# Fitting a minibinder to molybdenum cofactor guanylyltransferase

How do you bind a surface where small nonpolar side chains and exposed backbone sit right beside charged groups? Covering the nonpolar parts is generally favorable, but every polar group buried along with them loses water and needs a new partner. That is the problem at this site on molybdenum cofactor guanylyltransferase from Paracoccaceae, approached here with a 71-residue helical minibinder. All structures and outcomes below come from computation, with no measured affinities behind them.

Target sequence: MVSSRPPAVILAGGLSRRMGGGDKALKPLGSGTLLSHVIARLGAQVSSLALNINGDARRFDVNLPGLADSIPDHPGPLAGILAGMEWAAAAQADWIVTAACDTPFLPADLVVRLCARQEETGAPIVLAASGPGGKPVMHPTFGLWSTALAPALRRDITGGSRRIRDFAERAGLALAPFDGDPFFNVNTPEDLDEARRRLAEYTS

Starting binder: SEVEKLVDAYQKFVKGEMSEEEAVEIVARGLVKHGFELIDKVMNRLDLLGYFQISNFFKKVFERAEELAAQ

The two are predicted to dock like this:
Amino acid sequence: MVSSRPPAVILAGGLSRRMGGGDKALKPLGSGTLLSHVIARLGAQVSSLALNINGDARRFDVNLPGLADSIPDHPGPLAGILAGMEWAAAAQADWIVTAACDTPFLPADLVVRLCARQEETGAPIVLAASGPGGKPVMHPTFGLWSTALAPALRRDITGGSRRIRDFAERAGLALAPFDGDPFFNVNTPEDLDEARRRLAEYTS
Amino acid sequence: SEVEKLVDAYQKFVKGEMSEEEAVEIVARGLVKHGFELIDKVMNRLDLLGYFQISNFFKKVFERAEELAAQ
Repeated sequence: MVSSRPPAVILAGGLSRRMGGGDKALKPLGSGTLLSHVIARLGAQVSSLALNINGDARRFDVNLPGLADSIPDHPGPLAGILAGMEWAAAAQADWIVTAACDTPFLPADLVVRLCARQEETGAPIVLAASGPGGKPVMHPTFGLWSTALAPALRRDITGGSRRIRDFAERAGLALAPFDGDPFFNVNTPEDLDEARRRLAEYTS
Repeated sequence: SEVEKLVDAYQKFVKGEMSEEEAVEIVARGLVKHGFELIDKVMNRLDLLGYFQISNFFKKVFERAEELAAQ
């Protein structure tokens, strides 16, 4: 049974080469940054937050613990998820939420929906999905993970696994559906322009 | 509008014109009545107004909304 308030890790290690370099999470949006929007929305839904980053977390100036990958030889999102799982398990949490740093409009009901779907299905991993029709788009960086999977995940990473979907399907995966395009992510200057347009629409 | 009412409640709390408990109750009842789509709009409006440290307030909103829904 998932508690109503699991901890979360934000996967924040990417560079913004397509937007002129530097940390993607620090790109400005509205009165803040991409990261500040994620922290505000996700932080309201979880018991505590951490950042999975490489290097000095102080550069983000957000007063959150930074979690380096515990398997640095195997970079990628699975390593960040593992670091989050181990951090949450050390705090005696049975579940962790994962989120990307580039999705400023993530749903205010993300965690409620992930937890409800977990309770309904019994799955040890629930990943978000969105889109119309019978073929939803999976958003693998947004999920709810049993921290009990950390040893199995560690073994699979060291054995060469790199893709979230591949591990999740083997371990037990359910999808939590979301309407619309709430997982719109910002990767390019055009995406940032679109994000600014969406933010302005919320004020009218 | 409903968004403006909920934003106003938060602003009054920050200004000391309304207690946190009262503001949380107003916003939580808005959530129960109108759903998370309204809350998404409220949170984005607060960001545009320069309020970044809203997560603790909304944790209380979500807790209270769960209590109200469980009646």

Each design makes one binder mutation in the parent sequence, meaning the best design so far. A mutation is carried forward only if it improves on that parent.

## 1. Phe36Glu

Phe36, on binder helix 3, rests against the target's loop residues Ala108 and Asp109. With glutamate in its place, predicted binding is reduced. The variant cannot be placed reliably on the target, but a reasonable inference is that it loses aromatic packing while bringing a negative charge toward the target's aspartate.

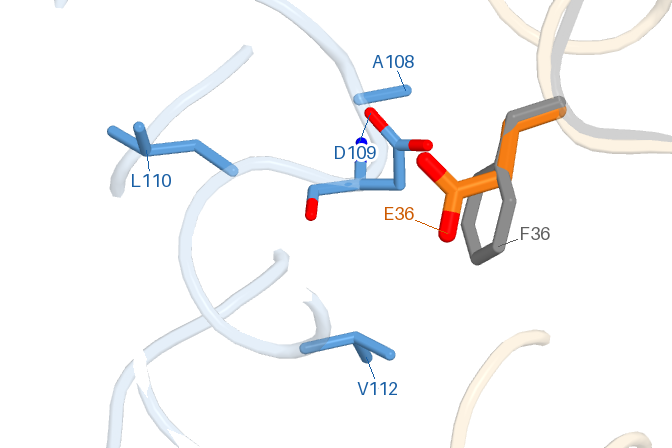
Phe36Glu laid onto the parent's pose, with the old side chain gray, the new one orange, and target residues including Ala108 and Asp109 blue. Here and below, any dashes link polar atoms that lie close in one sampled model; the description keeps to bonds found in a majority of the models.

## 2. Asp40Trp

One turn along, binder Asp40 forms a salt bridge with target Arg41 and a hydrogen bond to the backbone of target Ala108. The tryptophan variant underperforms in silico. Its binding geometry is uncertain, though a bulky indole seems unlikely to reproduce what a small carboxylate does here.

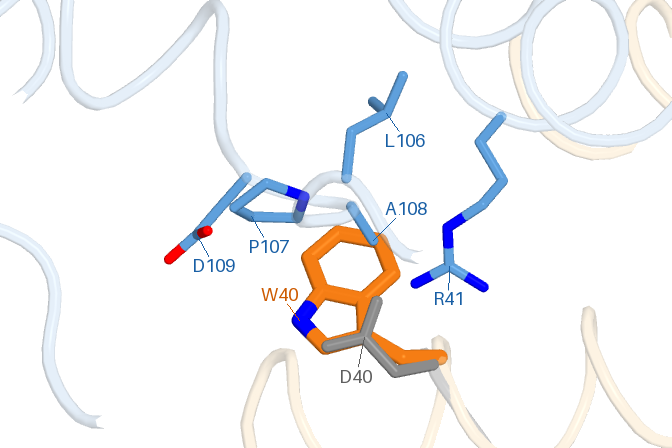
Asp40Trp laid onto the parent's pose, near target Arg41, Pro107 and Ala108.

## 3. Ser55Ala

Ser55, on binder helix 4, faces target Ala40, Gly43 and Ala44. Removing its hydroxyl makes predicted affinity rise sharply, and Ala55 enters the parent sequence.

The alanine stays against target Ala40 and Gly43. Elsewhere, binder Leu48 reaches target His37 and binder Tyr51 meets target Ser36 and Ile39, while some helix 3 contacts disappear. A small, helix-favoring residue probably suits this flat patch, although the gain may also reflect the wider rearrangement.

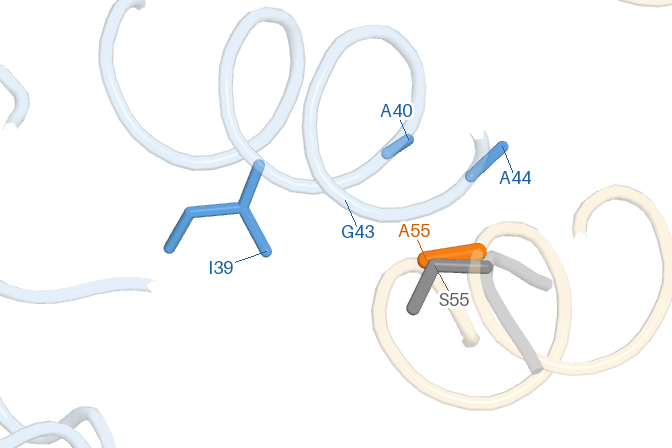
Ser55Ala opposite target Ile39, Ala40, Gly43 and Ala44.

## 4. Ala55Glu

Binder Ala55, lying against target Ala40 and Gly43, now becomes glutamate. This design comes out far behind in the prediction. Glutamate touches the same residues, so the likely cost is a charge pressed onto a patch with nothing to compensate it. Binder Leu48 also loses its contacts with target Ser31 and His37.

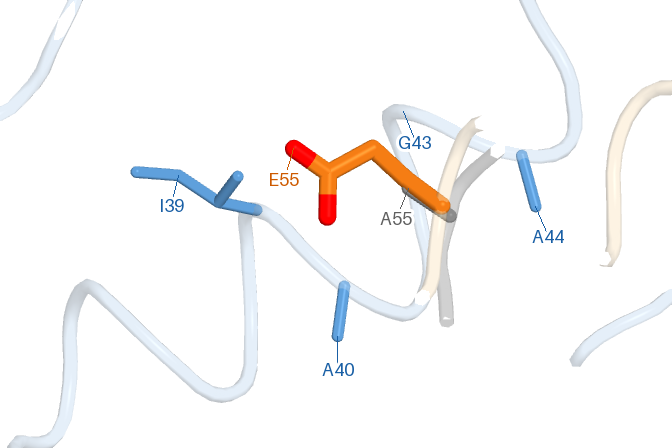
Ala55Glu beside target Ala40, Gly43 and Ala44.

## 5. Phe36Tyr

This mutation adds a hydroxyl to the binder ring that covers target Ala108 and Asp109. Predicted binding is improved, so Tyr36 is kept.

Tyrosine retains the same partners, and binder Glu63 loses its salt bridge to target Arg5, so the contacts do not explain the gain. Taken with the glutamate result, it suggests that this position prefers an aromatic ring and accepts a neutral polar tip.

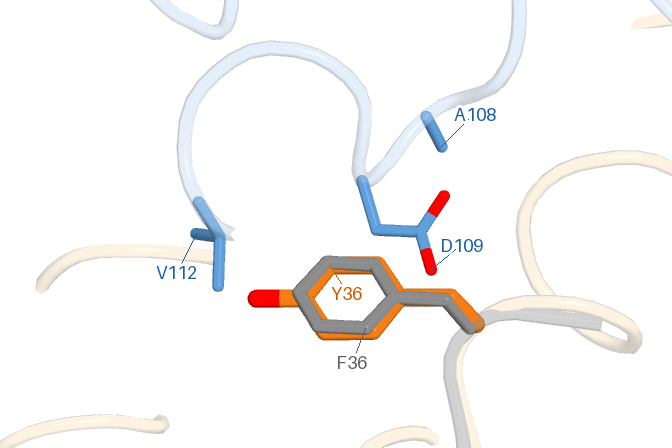
Phe36Tyr with target Ala108, Asp109 and Val112.

## 6. Glu66Lys

In the parent sequence, Glu66 on helix 4 forms a salt bridge with target Arg5. Swapping it for lysine is predicted to be strongly deleterious. Lys66 finds no lasting partner on the target, even as binder Lys59 and Glu63 take up contacts with that arginine. The charge reversal probably makes this end of the helix a poorer electrostatic match.

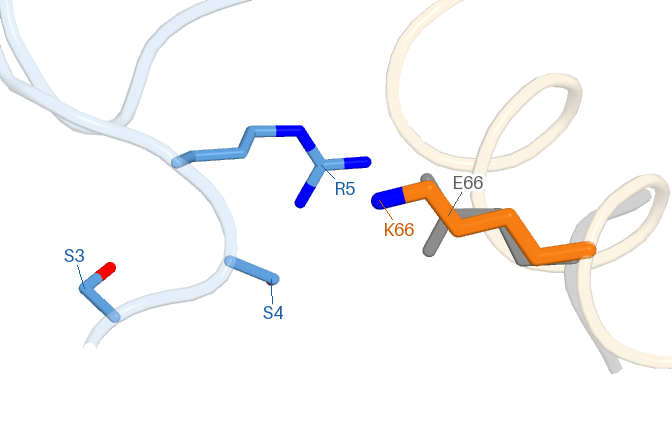
Glu66Lys near target Ser3, Ser4 and Arg5.

## 7. Phe62Met

Phe62, also on binder helix 4, lies over target Ala44 and Gln45. Predicted affinity falls steeply with methionine. No dependable bound arrangement emerges, so the explanation is tentative: a flexible chain, however hydrophobic, may not replace the broad, rigid face of a ring.

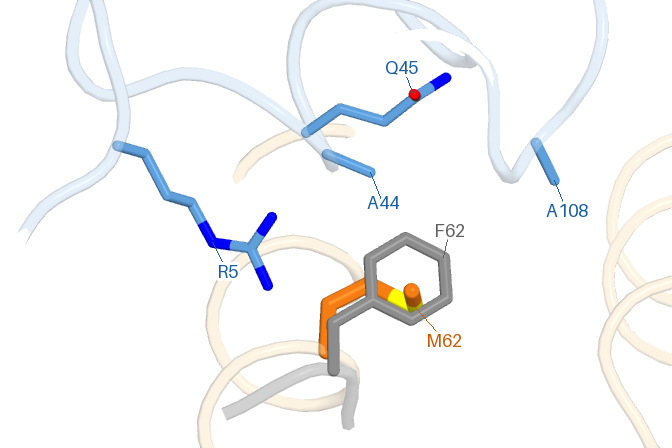
Phe62Met with target Arg5, Ala44, Gln45 and Ala108.

## 8. Asp47Leu

Asp47, on binder helix 3, hydrogen-bonds to target Ser31. The leucine variant outperforms in silico and becomes the parent sequence.

Leu47 leans against target Arg41. Binder Leu48 picks up target Leu199, and binder Phe52 gains target Gly32 and Ser36, while binder Met43 and Tyr51 give up contacts. Arginine has a hydrocarbon stem beneath its charged tip, and nonpolar packing there may be worth more than the original hydrogen bond.

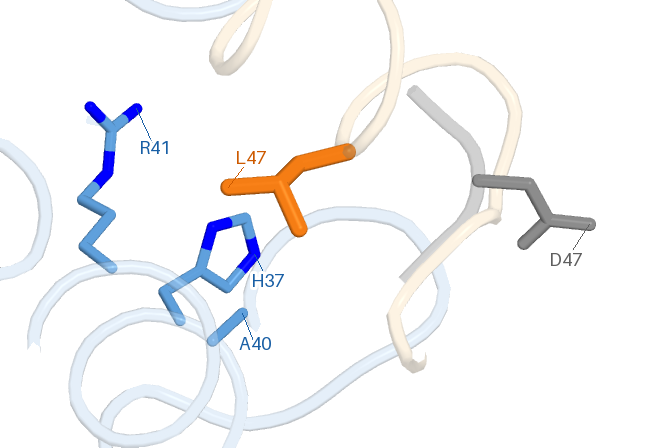
Asp47Leu with the old binder laid onto the new pose, beside target His37, Ala40 and Arg41.

## 9. Leu47Gln

Glutamine replaces the binder leucine that sits against target Arg41. Predicted binding is reduced. Gln47 hydrogen-bonds to that arginine and to the backbone of target His37, and binder Asp40 regains its salt bridge. These polar interactions may not repay the cost of shedding water, which would fit leucine ranking above both aspartate and glutamine.

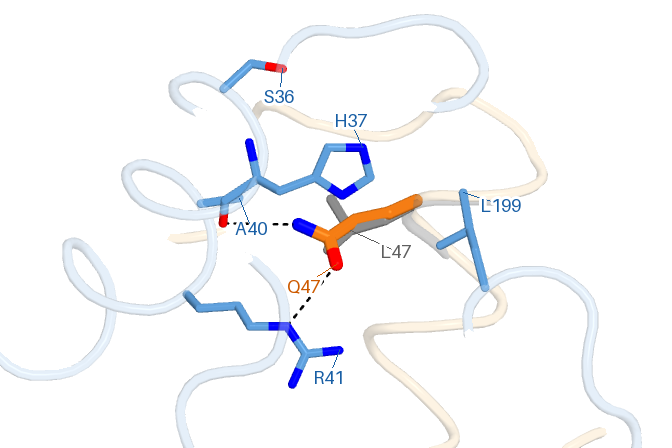
Leu47Gln among target His37, Ala40, Arg41 and Leu199.

## 10. Asn44Ile

Asn44, on binder helix 3, hydrogen-bonds to target Arg41 and touches target Tyr202. Isoleucine puts the design far behind in the prediction. The modelled complex is too uncertain to read contacts from, but isoleucine's side chain cannot hydrogen-bond, and its branched shape may fit poorly between these target residues.

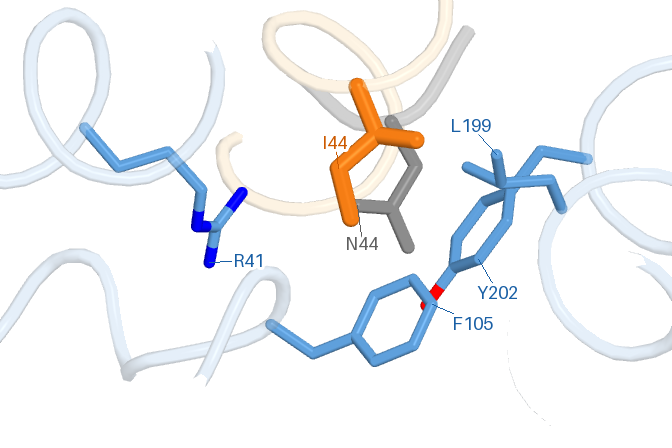
Asn44Ile with target Arg41, Phe105, Leu199 and Tyr202.

## 11. Ala55Ser

Binder Ala55, which now contacts target Gly43 and Ala44, returns to serine. Predicted binding is essentially unchanged, and alanine stays.

The serine hydrogen-bonds to the backbone of target Ile39 and Ala40, which it does not do in the starting design. With Tyr36 and Leu47 now in the binder, a satisfied hydroxyl may offset its own burial. The large difference in design 3 therefore appears to depend on the surrounding sequence.

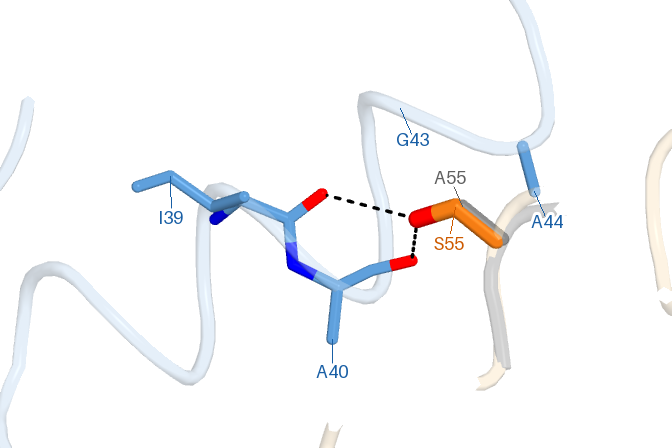
Ala55Ser facing target Ile39, Ala40, Gly43 and Ala44.

## 12. Ala55Tyr

The same binder alanine, next to target Gly43 and Ala44, becomes tyrosine. Predicted affinity falls. The ring spreads over target Ile39, Ala40, Gly43 and Ala44, but binder Lys59 and Glu63 lose hold of target Arg5, which pairs with binder Glu66 instead. Extra bulk plausibly disturbs how the rest of helix 4 sits.

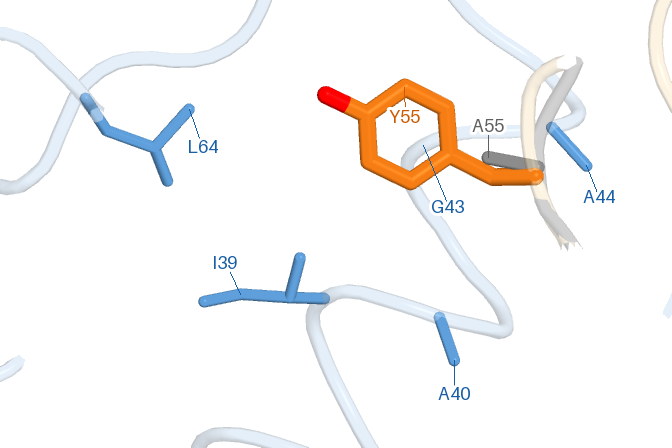
Ala55Tyr with target Ile39, Ala40, Gly43, Ala44 and Leu64.

## 13. Asp40Arg

In the current parent sequence, Asp40 hydrogen-bonds to the backbone of target Ala108. Arginine is predicted to be deleterious. It only grazes target Ala108 and Tyr202, and binder Ile39 also loses contact with that alanine. Since tryptophan falls behind too, the position probably favors a short hydrogen-bond acceptor.

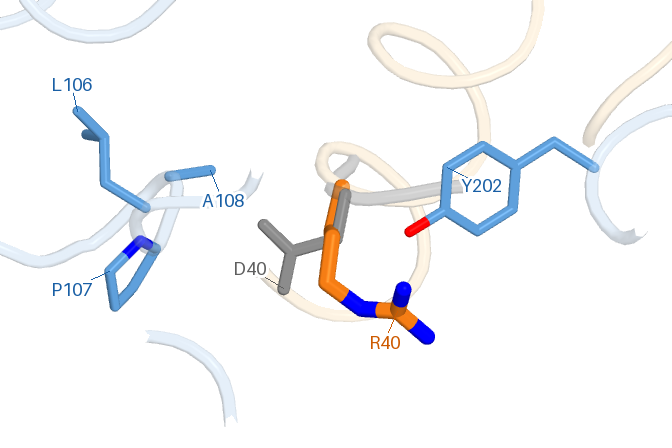
Asp40Arg near target Leu106, Pro107, Ala108 and Tyr202.

## 14. Leu48Met

Leu48, on binder helix 3, nestles against Leu199 and Thr203 in the target's C-terminal helix. Methionine is predicted to be neutral, so the parent sequence keeps leucine. Met48 reaches the same partners, suggesting that this spot accepts similarly sized hydrophobic side chains of different shape.

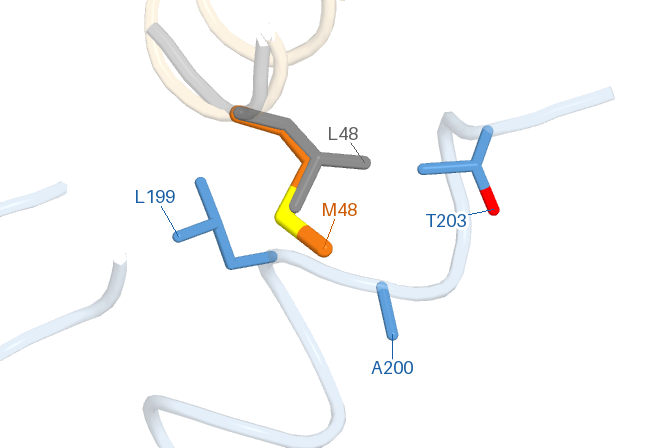
Leu48Met beside target Leu199, Ala200 and Thr203.

## 15. Phe52Ser

From the loop between binder helices 3 and 4, Phe52 covers target Gly32, Ser36 and His37. The serine design comes out behind in the prediction. Ser52 makes only a glancing contact with target Ala40, and binder Leu47 shifts from target Arg41 to His37. Loss of the ring's packing surface is the likely cause.

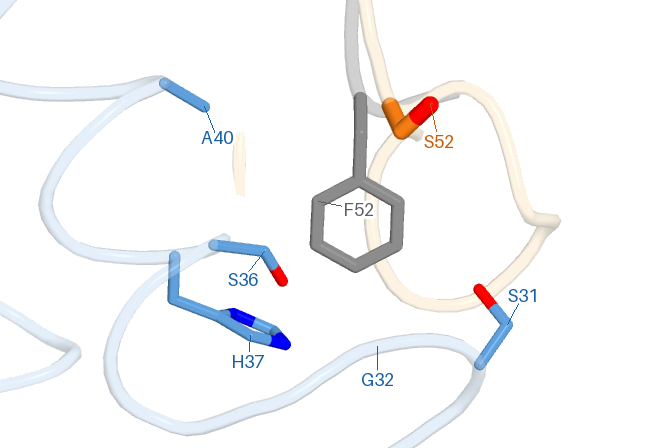
Phe52Ser with target Gly32, Ser36, His37 and Ala40.

## 16. Lys59Tyr

Lys59, on binder helix 4, touches target Ala44, hydrogen-bonds to the backbone of target Val46, and uses its own backbone to bond with target Arg5. Tyrosine leaves predicted affinity about the same and is not carried forward. Its ring lies against those same residues, so packing apparently makes up for the lost hydrogen bonds.

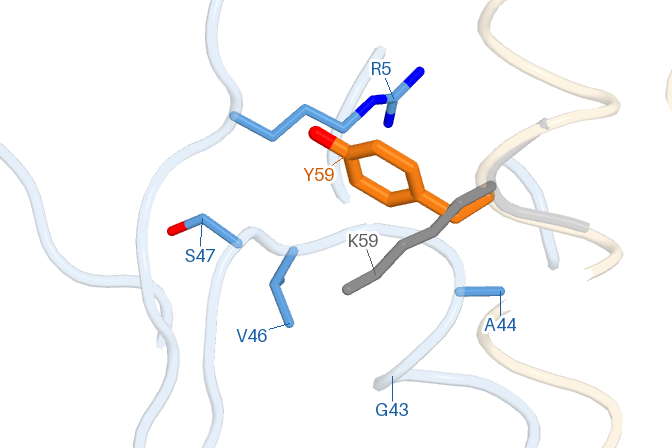
Lys59Tyr near target Arg5, Ala44 and Val46.

## 17. Leu47Pro

Proline takes the place of binder Leu47, the helix 3 residue leaning on target Arg41. The variant underperforms in silico. The binder shifts on the target, leaving Pro47 just brushing target Ser31, while binder Leu48 loses target Leu199 and binder Phe52 loses target Gly32. Proline lacks both leucine's reach and a backbone NH, so it probably sacrifices packing and distorts the helix.

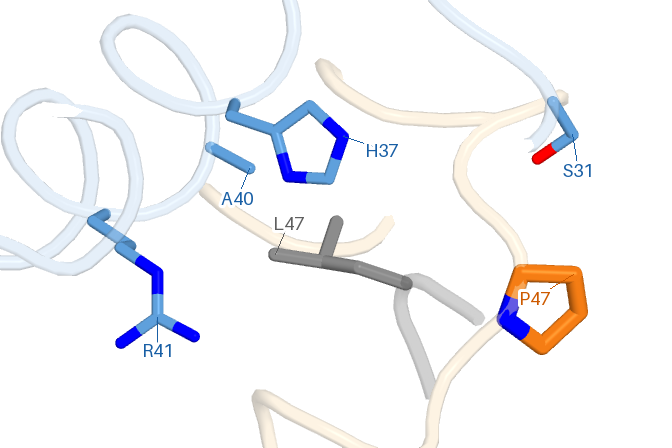
Leu47Pro with target Ser31, His37, Ala40 and Arg41.

## What this target wants from a binder

The best design overall is design 8, which combines Phe36Tyr, Asp47Leu and Ser55Ala. It comes out far ahead of the starting binder in the prediction, and its interface is modelled with confidence.

Final sequence: SEVEKLVDAYQKFVKGEMSEEEAVEIVARGLVKHGYELIDKVMNRLLLLGYFQIANFFKKVFERAEELAAQ

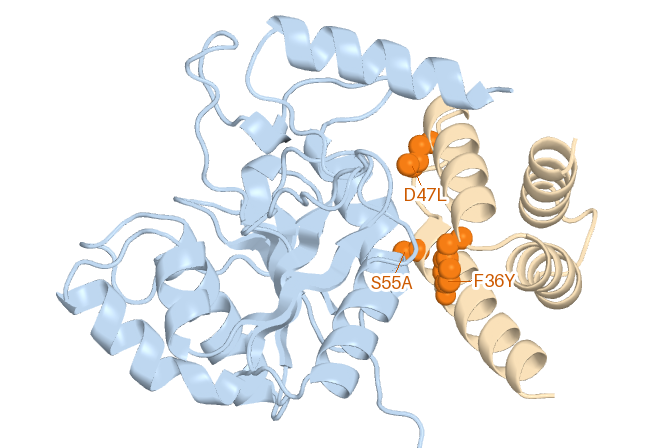
The whole final complex, with the target pale blue, the binder pale orange, and side chains that differ from the start as orange spheres.

The predictions favor aromatic rings spread across the interface: binder Tyr36 over target Ala108 and Asp109, binder Phe52 over target Gly32, Ser36 and His37, and binder Phe62 over target Ala44. They also favor medium-sized hydrophobic residues on helix 3, with leucine at binder position 47 against target Arg41, and leucine or methionine at binder position 48 against target Leu199 and Thr203. Binder position 55, opposite target Gly43, does best small and uncharged. Alanine suits it, and serine matches alanine only in the later background.

Polar side chains are favored at particular places, with binder Asp40 bonding to the backbone of target Ala108 and binder Asn44 bonding to target Arg41. Near target Arg5, the predictions prefer an acidic end to helix 4, where binder Glu63 makes the final salt bridge and Glu66 is retained. Binder position 59 is more permissive, accepting lysine or tyrosine.

On the binder, the predictions argue against giving up the aromatic rings, putting glutamate or a bulky ring at 55, or using a polar residue or proline at 47. They also disfavor large replacements for Asp40, isoleucine in place of Asn44, and a charge reversal at 66.